Interviewer: The target is a type II toxin-antitoxin system RelE/ParE family toxin from Streptomycetaceae.

Target sequence: MSRYRITYSHRAETGLASLAPGVRTQVESQIARSVGNDPYGHGSAPVGKDKDLRDATIGRFVIIRYKITSNALVVTVLRAVAPW

Starting nanobody, numbered sequentially along the chain: QVQLVESGGGLVQAGGSLRLSCAASGYTSSNYPFGWYRQAPGKERELVAGILLGPSSTYYADSVKGRFTISRDNAKNTVYLQMNSLKPEDTAVYYCAAFVIDDSDRRYWGQGTQVTVSS

This is the structural model for those sequences.
Amino acid sequence: MSRYRITYSHRAETGLASLAPGVRTQVESQIARSVGNDPYGHGSAPVGKDKDLRDATIGRFVIIRYKITSNALVVTVLRAVAPW
Amino acid sequence: QVQLVESGGGLVQAGGSLRLSCAASGYTSSNYPFGWYRQAPGKERELVAGILLGPSSTYYADSVKGRFTISRDNAKNTVYLQMNSLKPEDTAVYYCAAFVIDDSDRRYWGQGTQVTVSS
């Protein structure tokens, strides 16, 4: 039901696989609800000068980096990391 | 390139308080994740508290919840750990860590600061 289609790069899939299965499911659901509907939202920040390359915190433990392709309504999650 | 310097450790009686500071330099952005870890003799280093991209994104180990508070001052590029109601079990070397999202996803560590809690 999200406005944007969410896709995951191989490196993002590898990052998600390192999470506990319940945590991964929560993270994917939250990405769809939040980033998928408002990828430029206040909870995200651009990386450097690229407005379409963004970092956001998902839940309490995970940071994602994603690229927005607005003319195709696609968000590609490039990284998913649990820094702690 | 990223350098972290901890301060504020010392000797304190049980029930007392300490505030640790971690000053970061060499960052191109002040919004990177930080964590406080500790290591007691003969034990593995453990994450005690963490803070992600905003103040509402914090983590605390169960053993310190309600007693320790992590915070950051982005203007000073400094992260704090307020430690209250200290117990002898909190005795450890405390390390600040910063996580940089780059090609290597490298975690940077400070040199550590000793906290000793006597009864």

Designer: Every structure and binding effect here is a computed prediction, with no laboratory measurement behind it.

Interviewer: Could I51→W/I101→L/D102→E cost the binder some of its grip on the target?

Designer: No, the predicted grip stays as before. In CDR3, L101 keeps the packing against target I63, loses it at R65 and V81, and makes a backbone hydrogen bond to R79. Binder residue 102 trades its own bond to target R79 for a salt bridge with R65, while binder D103 lets go of target R11. W51 only grazes target W84, as isoleucine does. Gains and losses may cancel, and the starting design remains our reference.

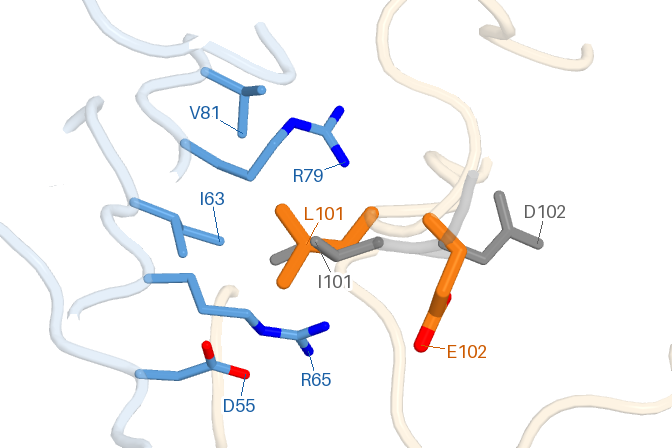
Binder mutations I101→L/D102→E near target I63, R65, R79 and V81, with old side chains gray, new ones orange and target residues blue. These views use one predicted model apiece and draw its polar contacts as dashes; a bond that most other predictions lack is treated as absent in the text.

Interviewer: What does L53→S/T58→Q/R107→W do to the binder's affinity?

Designer: Nothing meaningful; predicted affinity holds steady. In CDR2, S53 replaces leucine's packing against target D55, A56 and I63 with a backbone hydrogen bond to T57. Binder residue 58 loses its bond to target R60, and binder L52 leaves target F61 and P83. W107 may compensate, keeping the hydrogen bond to target P83 while laying its ring against P83 and W84.

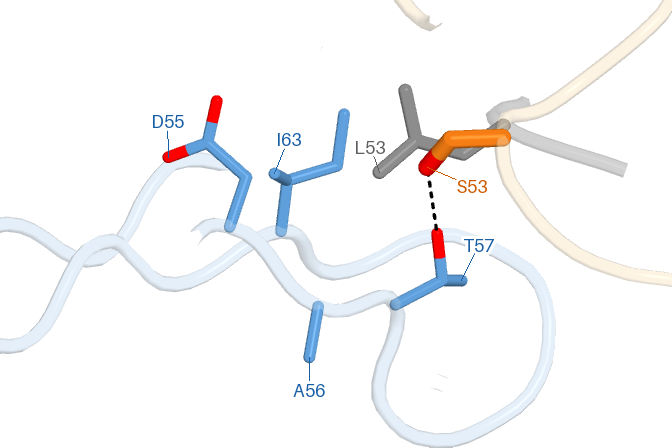
Binder mutation L53→S beside target D55, A56, T57 and I63.

Interviewer: Is binding impaired by P33→N/F34→I/R107→Q?

Designer: No, it's predicted to be preserved. N33 in CDR1 retains target I63 but loses P83, residue 34 still just brushes target W84, and Q107 drops the bond to target P83. Binder L52 and L53 also shed some packing. A new hydrogen bond from binder N31 to target D55 may offset this.

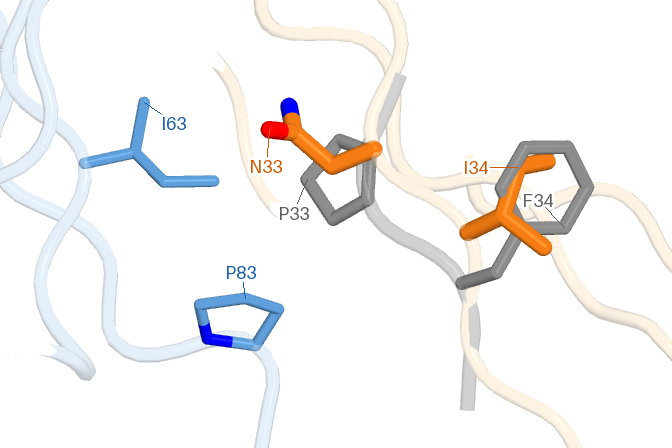
Binder mutations P33→N/F34→I with target I63 and P83.

Interviewer: Rate L53→Q/I101→V as a modification to binding.

Designer: Harmful, most likely, and the candidate has no reliable predicted placement on the target. In the reference, L53 and I101 both lean on target I63. A polar glutamine and a shorter valine could weaken that hydrophobic cover, though I can't separate their effects. The reference stands.

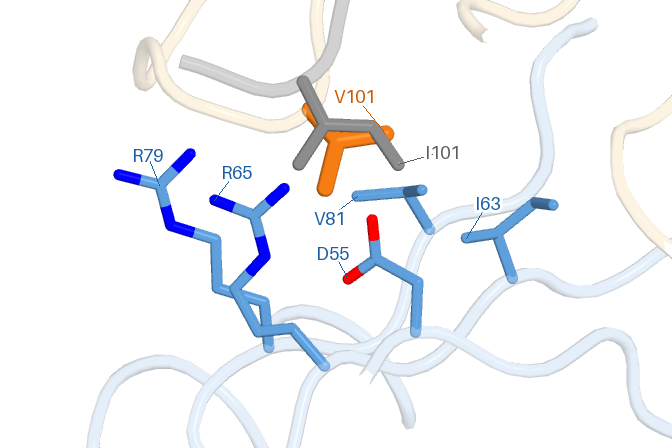
Binder mutation I101→V with target I63, R65, R79 and V81.

Interviewer: Predict the direction in which S29→Y shifts affinity.

Designer: Neither direction; affinity is expected to be unchanged. Neither serine nor tyrosine makes a lasting target contact from this CDR1 position, so the ring seems to add nothing here.

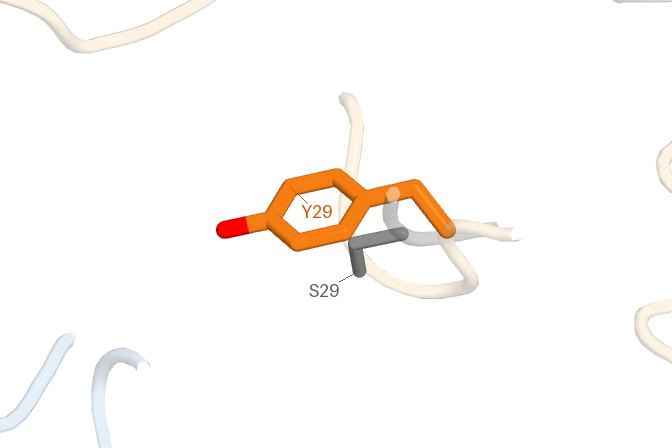
Binder mutation S29→Y, with no target residue near enough to draw.

Interviewer: True or false: G54→N/D105→G would boost affinity.

Designer: False; computed affinity stays level. Binder residue 54 has no stable contact either way. G105 gives up the salt bridge to target R79, and binder I101 slips off target V81, which suggests that the bridge is dispensable in this setting.

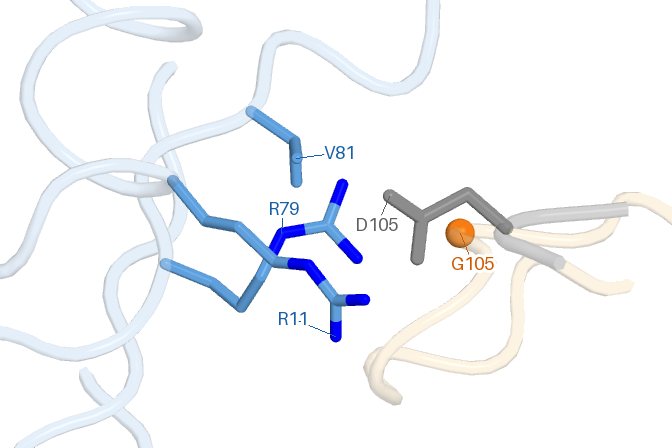
Binder mutation D105→G near target R11, R79 and V81.

Interviewer: Could F34→M/S57→P/D102→G cost the binder some grip?

Designer: No, the modelled grip tightens, and this candidate becomes the reference. Binder S57 only skims target T57 and G59, whereas proline packs against T57 and R60 and may also stiffen CDR2. G102 keeps the backbone hydrogen bond to target R79, which needs no side chain, and M34 stays at the fringe of target W84. The proline makes the visible difference, but any of the mutations could contribute.

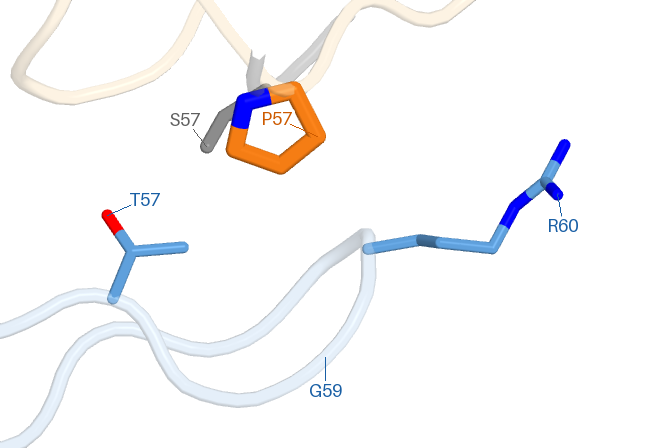
Binder mutation S57→P beside target T57, G59 and R60.

Interviewer: What does R107→F do to affinity?

Designer: It raises predicted affinity, so F107 joins the reference. Arginine's hydrogen bond to the backbone of target P83 gives way to faint contact with P83 and W84. A nonpolar ring may suit those neighbours, but such light contact doesn't fully explain the gain, and the earlier tryptophan, accompanied by other mutations, brings no net benefit.

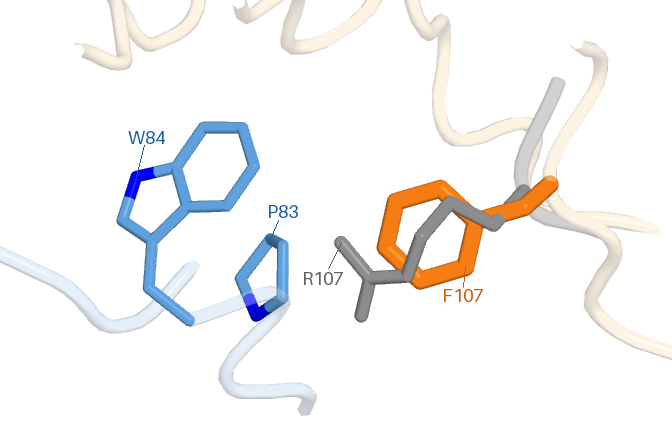
Binder mutation R107→F next to target P83 and W84.

Interviewer: Is binding impaired by L52→M/G102→Q?

Designer: Yes, severely, in the prediction. M52 keeps leucine's contacts with target F61, I63, P83 and W84 and adds T57, while Q102 retains the backbone bond to target R79. Contacts even appear elsewhere, including binder Y37 against target W84, so the contacts don't explain the drop. We keep L52 and G102.

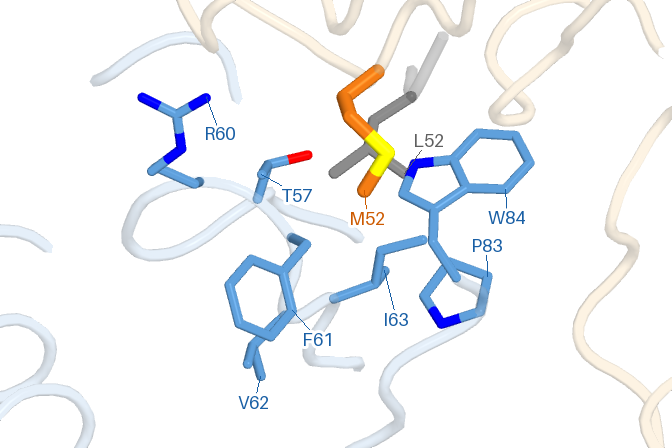
Binder mutation L52→M among target T57, F61, I63, P83 and W84.

Interviewer: How would you rate I51→L/L53→K/D105→E?

Designer: Very harmful to predicted binding, with no trustworthy bound arrangement to inspect. In the reference, I51 grazes target W84, L53 rests on target D55, A56 and I63, and D105 pairs with target R79. Lysine's charge may fit poorly beside I63, even with an aspartate nearby, but the other mutations could share the blame.

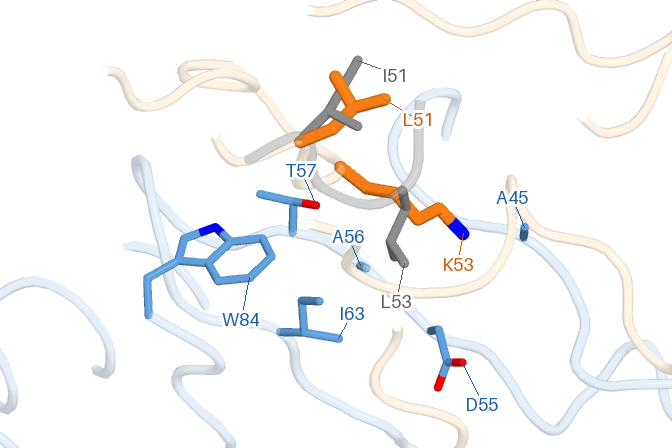
Binder mutations L53→K/I51→L, overlaid on the reference pose, with target D55, A56, I63 and W84.

Interviewer: Which way does Y59→K shift affinity?

Designer: Downward; predicted affinity drops. The CDR2 tyrosine hardly reaches target W84, whereas lysine packs against it and hydrogen-bonds to its backbone. Other contacts form too, though binder L52 loses target P83. Perhaps the tyrosine supports the loop's shape; the added contacts alone would point the opposite way. Y59 stays.

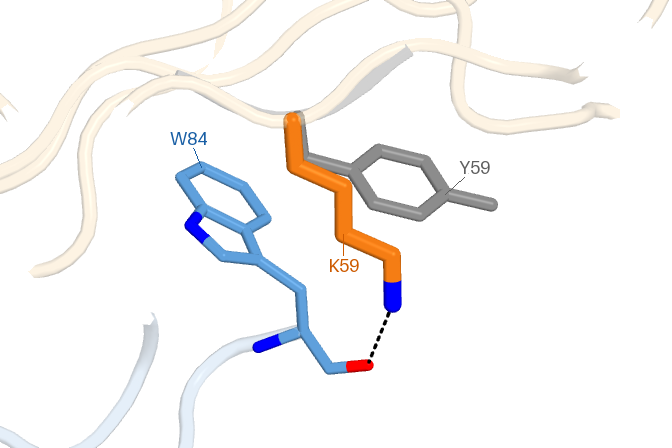
Binder mutation Y59→K beside target W84.

Interviewer: True or false: S29→Y/V100→I would boost affinity.

Designer: True, computed affinity goes up, and this is the new reference. Binder residue 29 goes from brushing target G48 to a backbone-to-backbone hydrogen bond with it, and binder S30 settles against target V47, although P57 loses its packing on the target. Residue 100 in CDR3 has no lasting contact before or after. Since S29→Y alone is neutral in the starting design, the gain may depend on I100 or on the mutations adopted since.

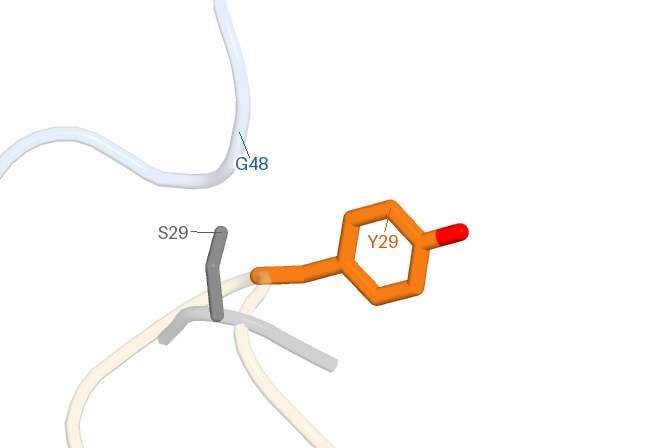
Binder mutation S29→Y with target G48.

Interviewer: Could Y29→N/L52→F/D103→L cost the binder some grip?

Designer: Yes, the predicted grip loosens sharply, and no dependable complex emerges. Each replaced residue has a job in the reference: Y29 bonds to target G48, D103 bonds to target R11, and L52 nestles among target F61, I63, P83 and W84. Phenylalanine may be the wrong shape for that spot, but its effect isn't isolated.

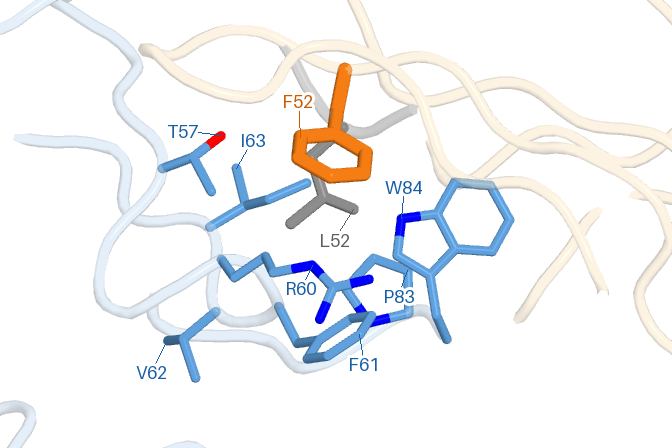
Binder mutation L52→F among target F61, I63, P83 and W84.

Interviewer: What does Y29→D/S30→R/F107→R do to affinity?

Designer: It lowers modelled affinity a great deal. D29 loses the bond to target G48, and R30 leaves target V47. R107 regains the hydrogen bond to target P83 at the cost of the packing that F107 now makes against W84. Binder L52 also loses target I63 and P83. Charged side chains may be poorly suited to these largely nonpolar spots.

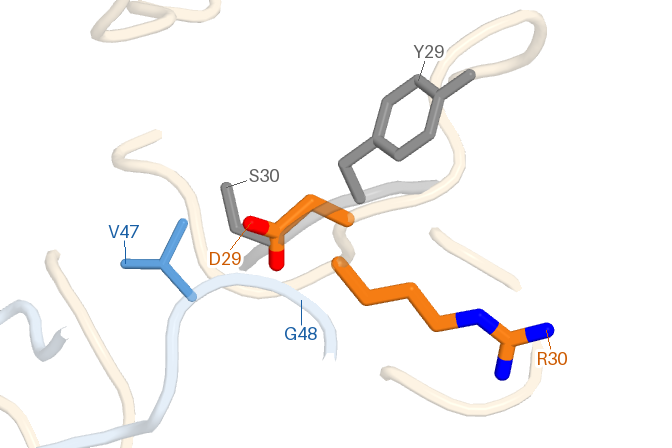
Binder mutations S30→R/Y29→D near target V47 and G48, with the reference overlaid on the new pose.

Interviewer: Is binding impaired by P33→R/L52→I/I101→L?

Designer: Yes, it's predicted to be badly impaired, and the candidate's placement is too uncertain to read contacts from. In the reference, P33 and L52 share target I63, P83 and W84, while I101 lies against target R65, R79 and V81. L101 and an asparagine at 33 each appear in neutral candidates, so I suspect the bulky, charged arginine or the altered branching at 52.

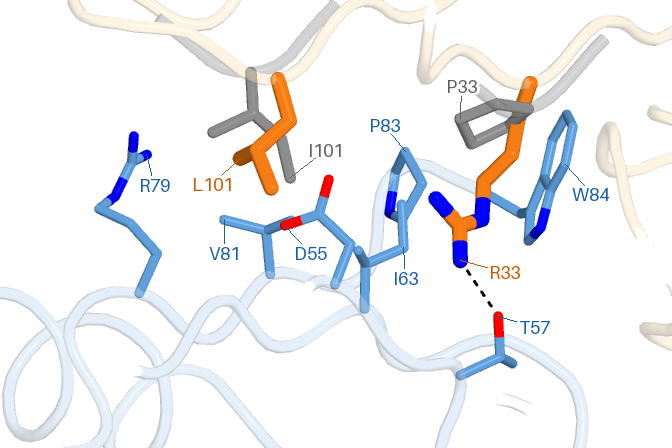
Binder mutations I101→L/P33→R with target I63, R79, V81, P83 and W84.

Interviewer: Rate G54→N/P55→G for its effect on binding.

Designer: Very harmful, according to the prediction. Neither original CDR2 residue holds the target, and afterwards N54 merely grazes target A45. Yet CDR1 loses target G48 and V47, and binder L52 loses target P83. G54→N is tolerated in an earlier candidate, so swapping rigid proline for flexible glycine may be what unsettles the fit.

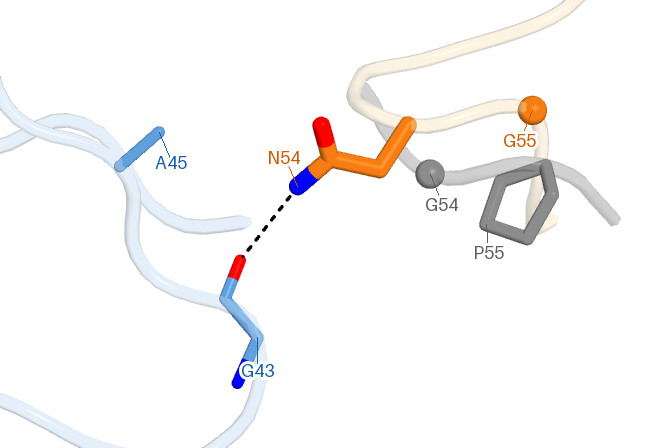
Binder mutations G54→N/P55→G near target G43 and A45.

Interviewer: Predict the direction of the affinity shift for Y27→I/I51→K.

Designer: Downward; a steep drop is expected. Binder residue 27 loses its light touch on target R65, while residue 51 still only skims target W84. Binder N31, P55 and S56 pick up target A45, G43 and T57 respectively, but CDR1 releases target G48 and V47, and binder L52 leaves target I63. The damage may be indirect, through shifted loops.

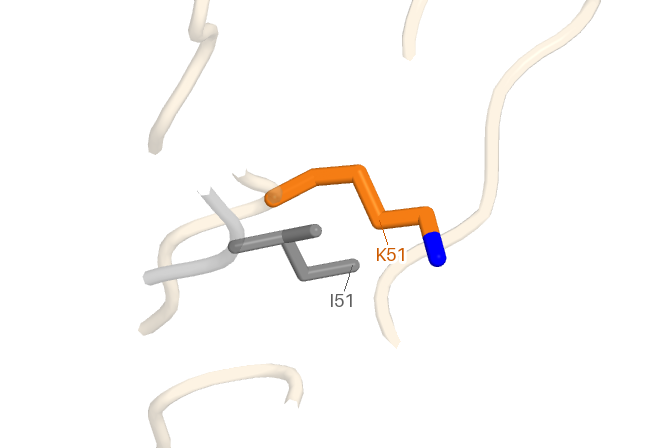
Binder mutation I51→K, with no target residue within drawing range.

Interviewer: True or false: S30→T/S56→G would boost affinity.

Designer: False; predicted affinity stays level, and the reference holds. T30 loses target V47, G56 comes just within reach of target T57, and binder L52 loses target I63. Binder Y29 trades its bond to target G48 for packing on V47 and a hydrogen bond to D55, which may compensate, along with binder P57 returning to target T57.

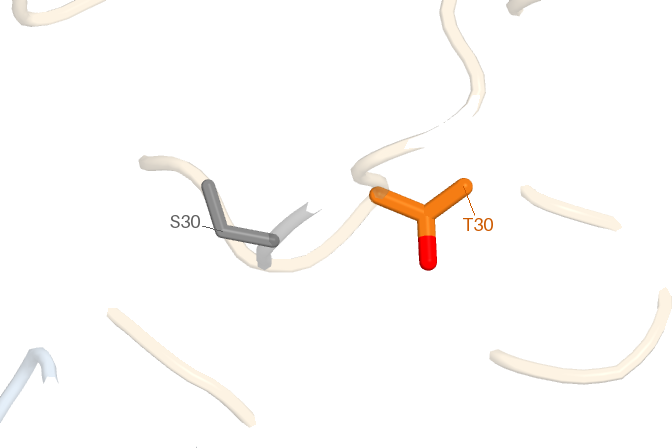
Binder mutation S30→T, with the reference overlaid on the new pose and no target residue close enough to show.

Interviewer: Could S30→T/S104→T cost the binder some grip?

Designer: Yes, the computed grip loosens. T30 again loses target V47, and T104 in CDR3 loses serine's faint contact with target R11. Binder I101 gains a backbone hydrogen bond to target R65, but Y29 gives up target G48 without finding new partners, which may be the difference from the previous candidate.

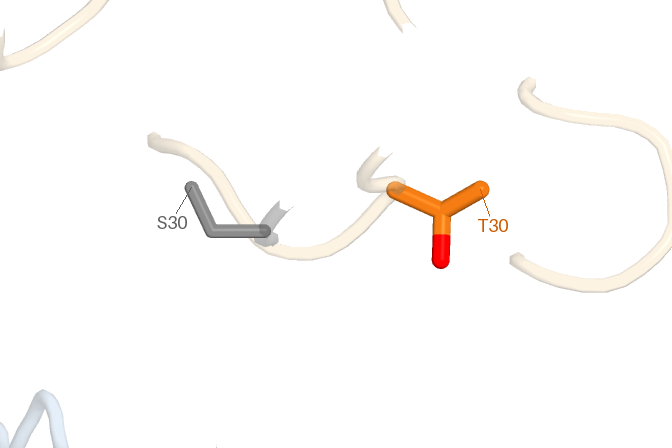
Binder mutation S30→T, with the reference superimposed on this candidate's pose and no target residue near enough to draw.

Interviewer: Which design comes out best overall?

Designer: The reference carrying S29→Y/F34→M/S57→P/V100→I/D102→G/R107→F. It is predicted to bind far better than the start, and its interface is modelled with confidence.

Its sequence: QVQLVESGGGLVQAGGSLRLSCAASGYTYSNYPMGWYRQAPGKERELVAGILLGPSPTYYADSVKGRFTISRDNAKNTVYLQMNSLKPEDTAVYYCAAFIIGDSDRFYWGQGTQVTVSS

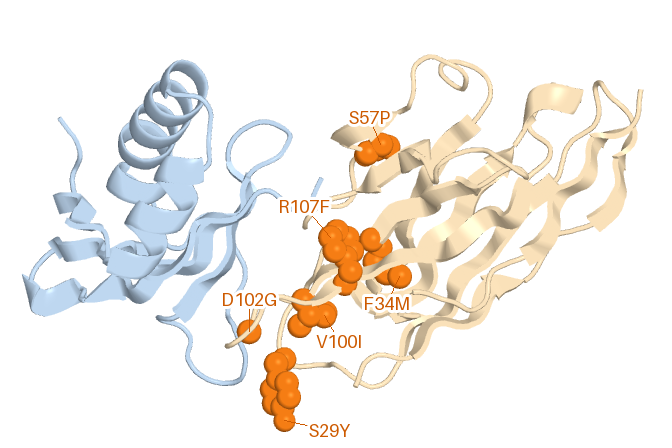
The whole final complex, with the target pale blue, the binder pale orange and side chains that differ from the start as orange spheres.

Interviewer: What does this target want from a binder?

Designer: The predictions favor nonpolar cover over target F61, I63, V81, P83 and W84. Binder P33, L52, L53, F99 and I101 supply it, with framework Y37 and L47 against target W84. Phenylalanine at binder position 107 also meets W84, and it is the only gain traced to a single mutation. Leucine looks safest at 52, since every candidate replacing it fares far worse, though always alongside other mutations.

Around that patch, the predictions favor backbone hydrogen bonds, from binder Y29 to target G48, G102 to target R79 and D103 to target R11, so loop shape may matter more there than side-chain chemistry. Serine at binder position 30 keeps a contact with target V47 that threonine loses, while the salt bridge from binder D105 to target R79 appears less essential. Binder M34, P57 and I100 are worth keeping as members of improving combinations.

They argue against combinations that put charge at binder positions 29, 30, 33, 51 or 53, and against lysine at 59 or glycine at 55 paired with asparagine at 54. A residue that hardly meets the target can still matter, and extra contacts alone don't ensure tighter predicted binding.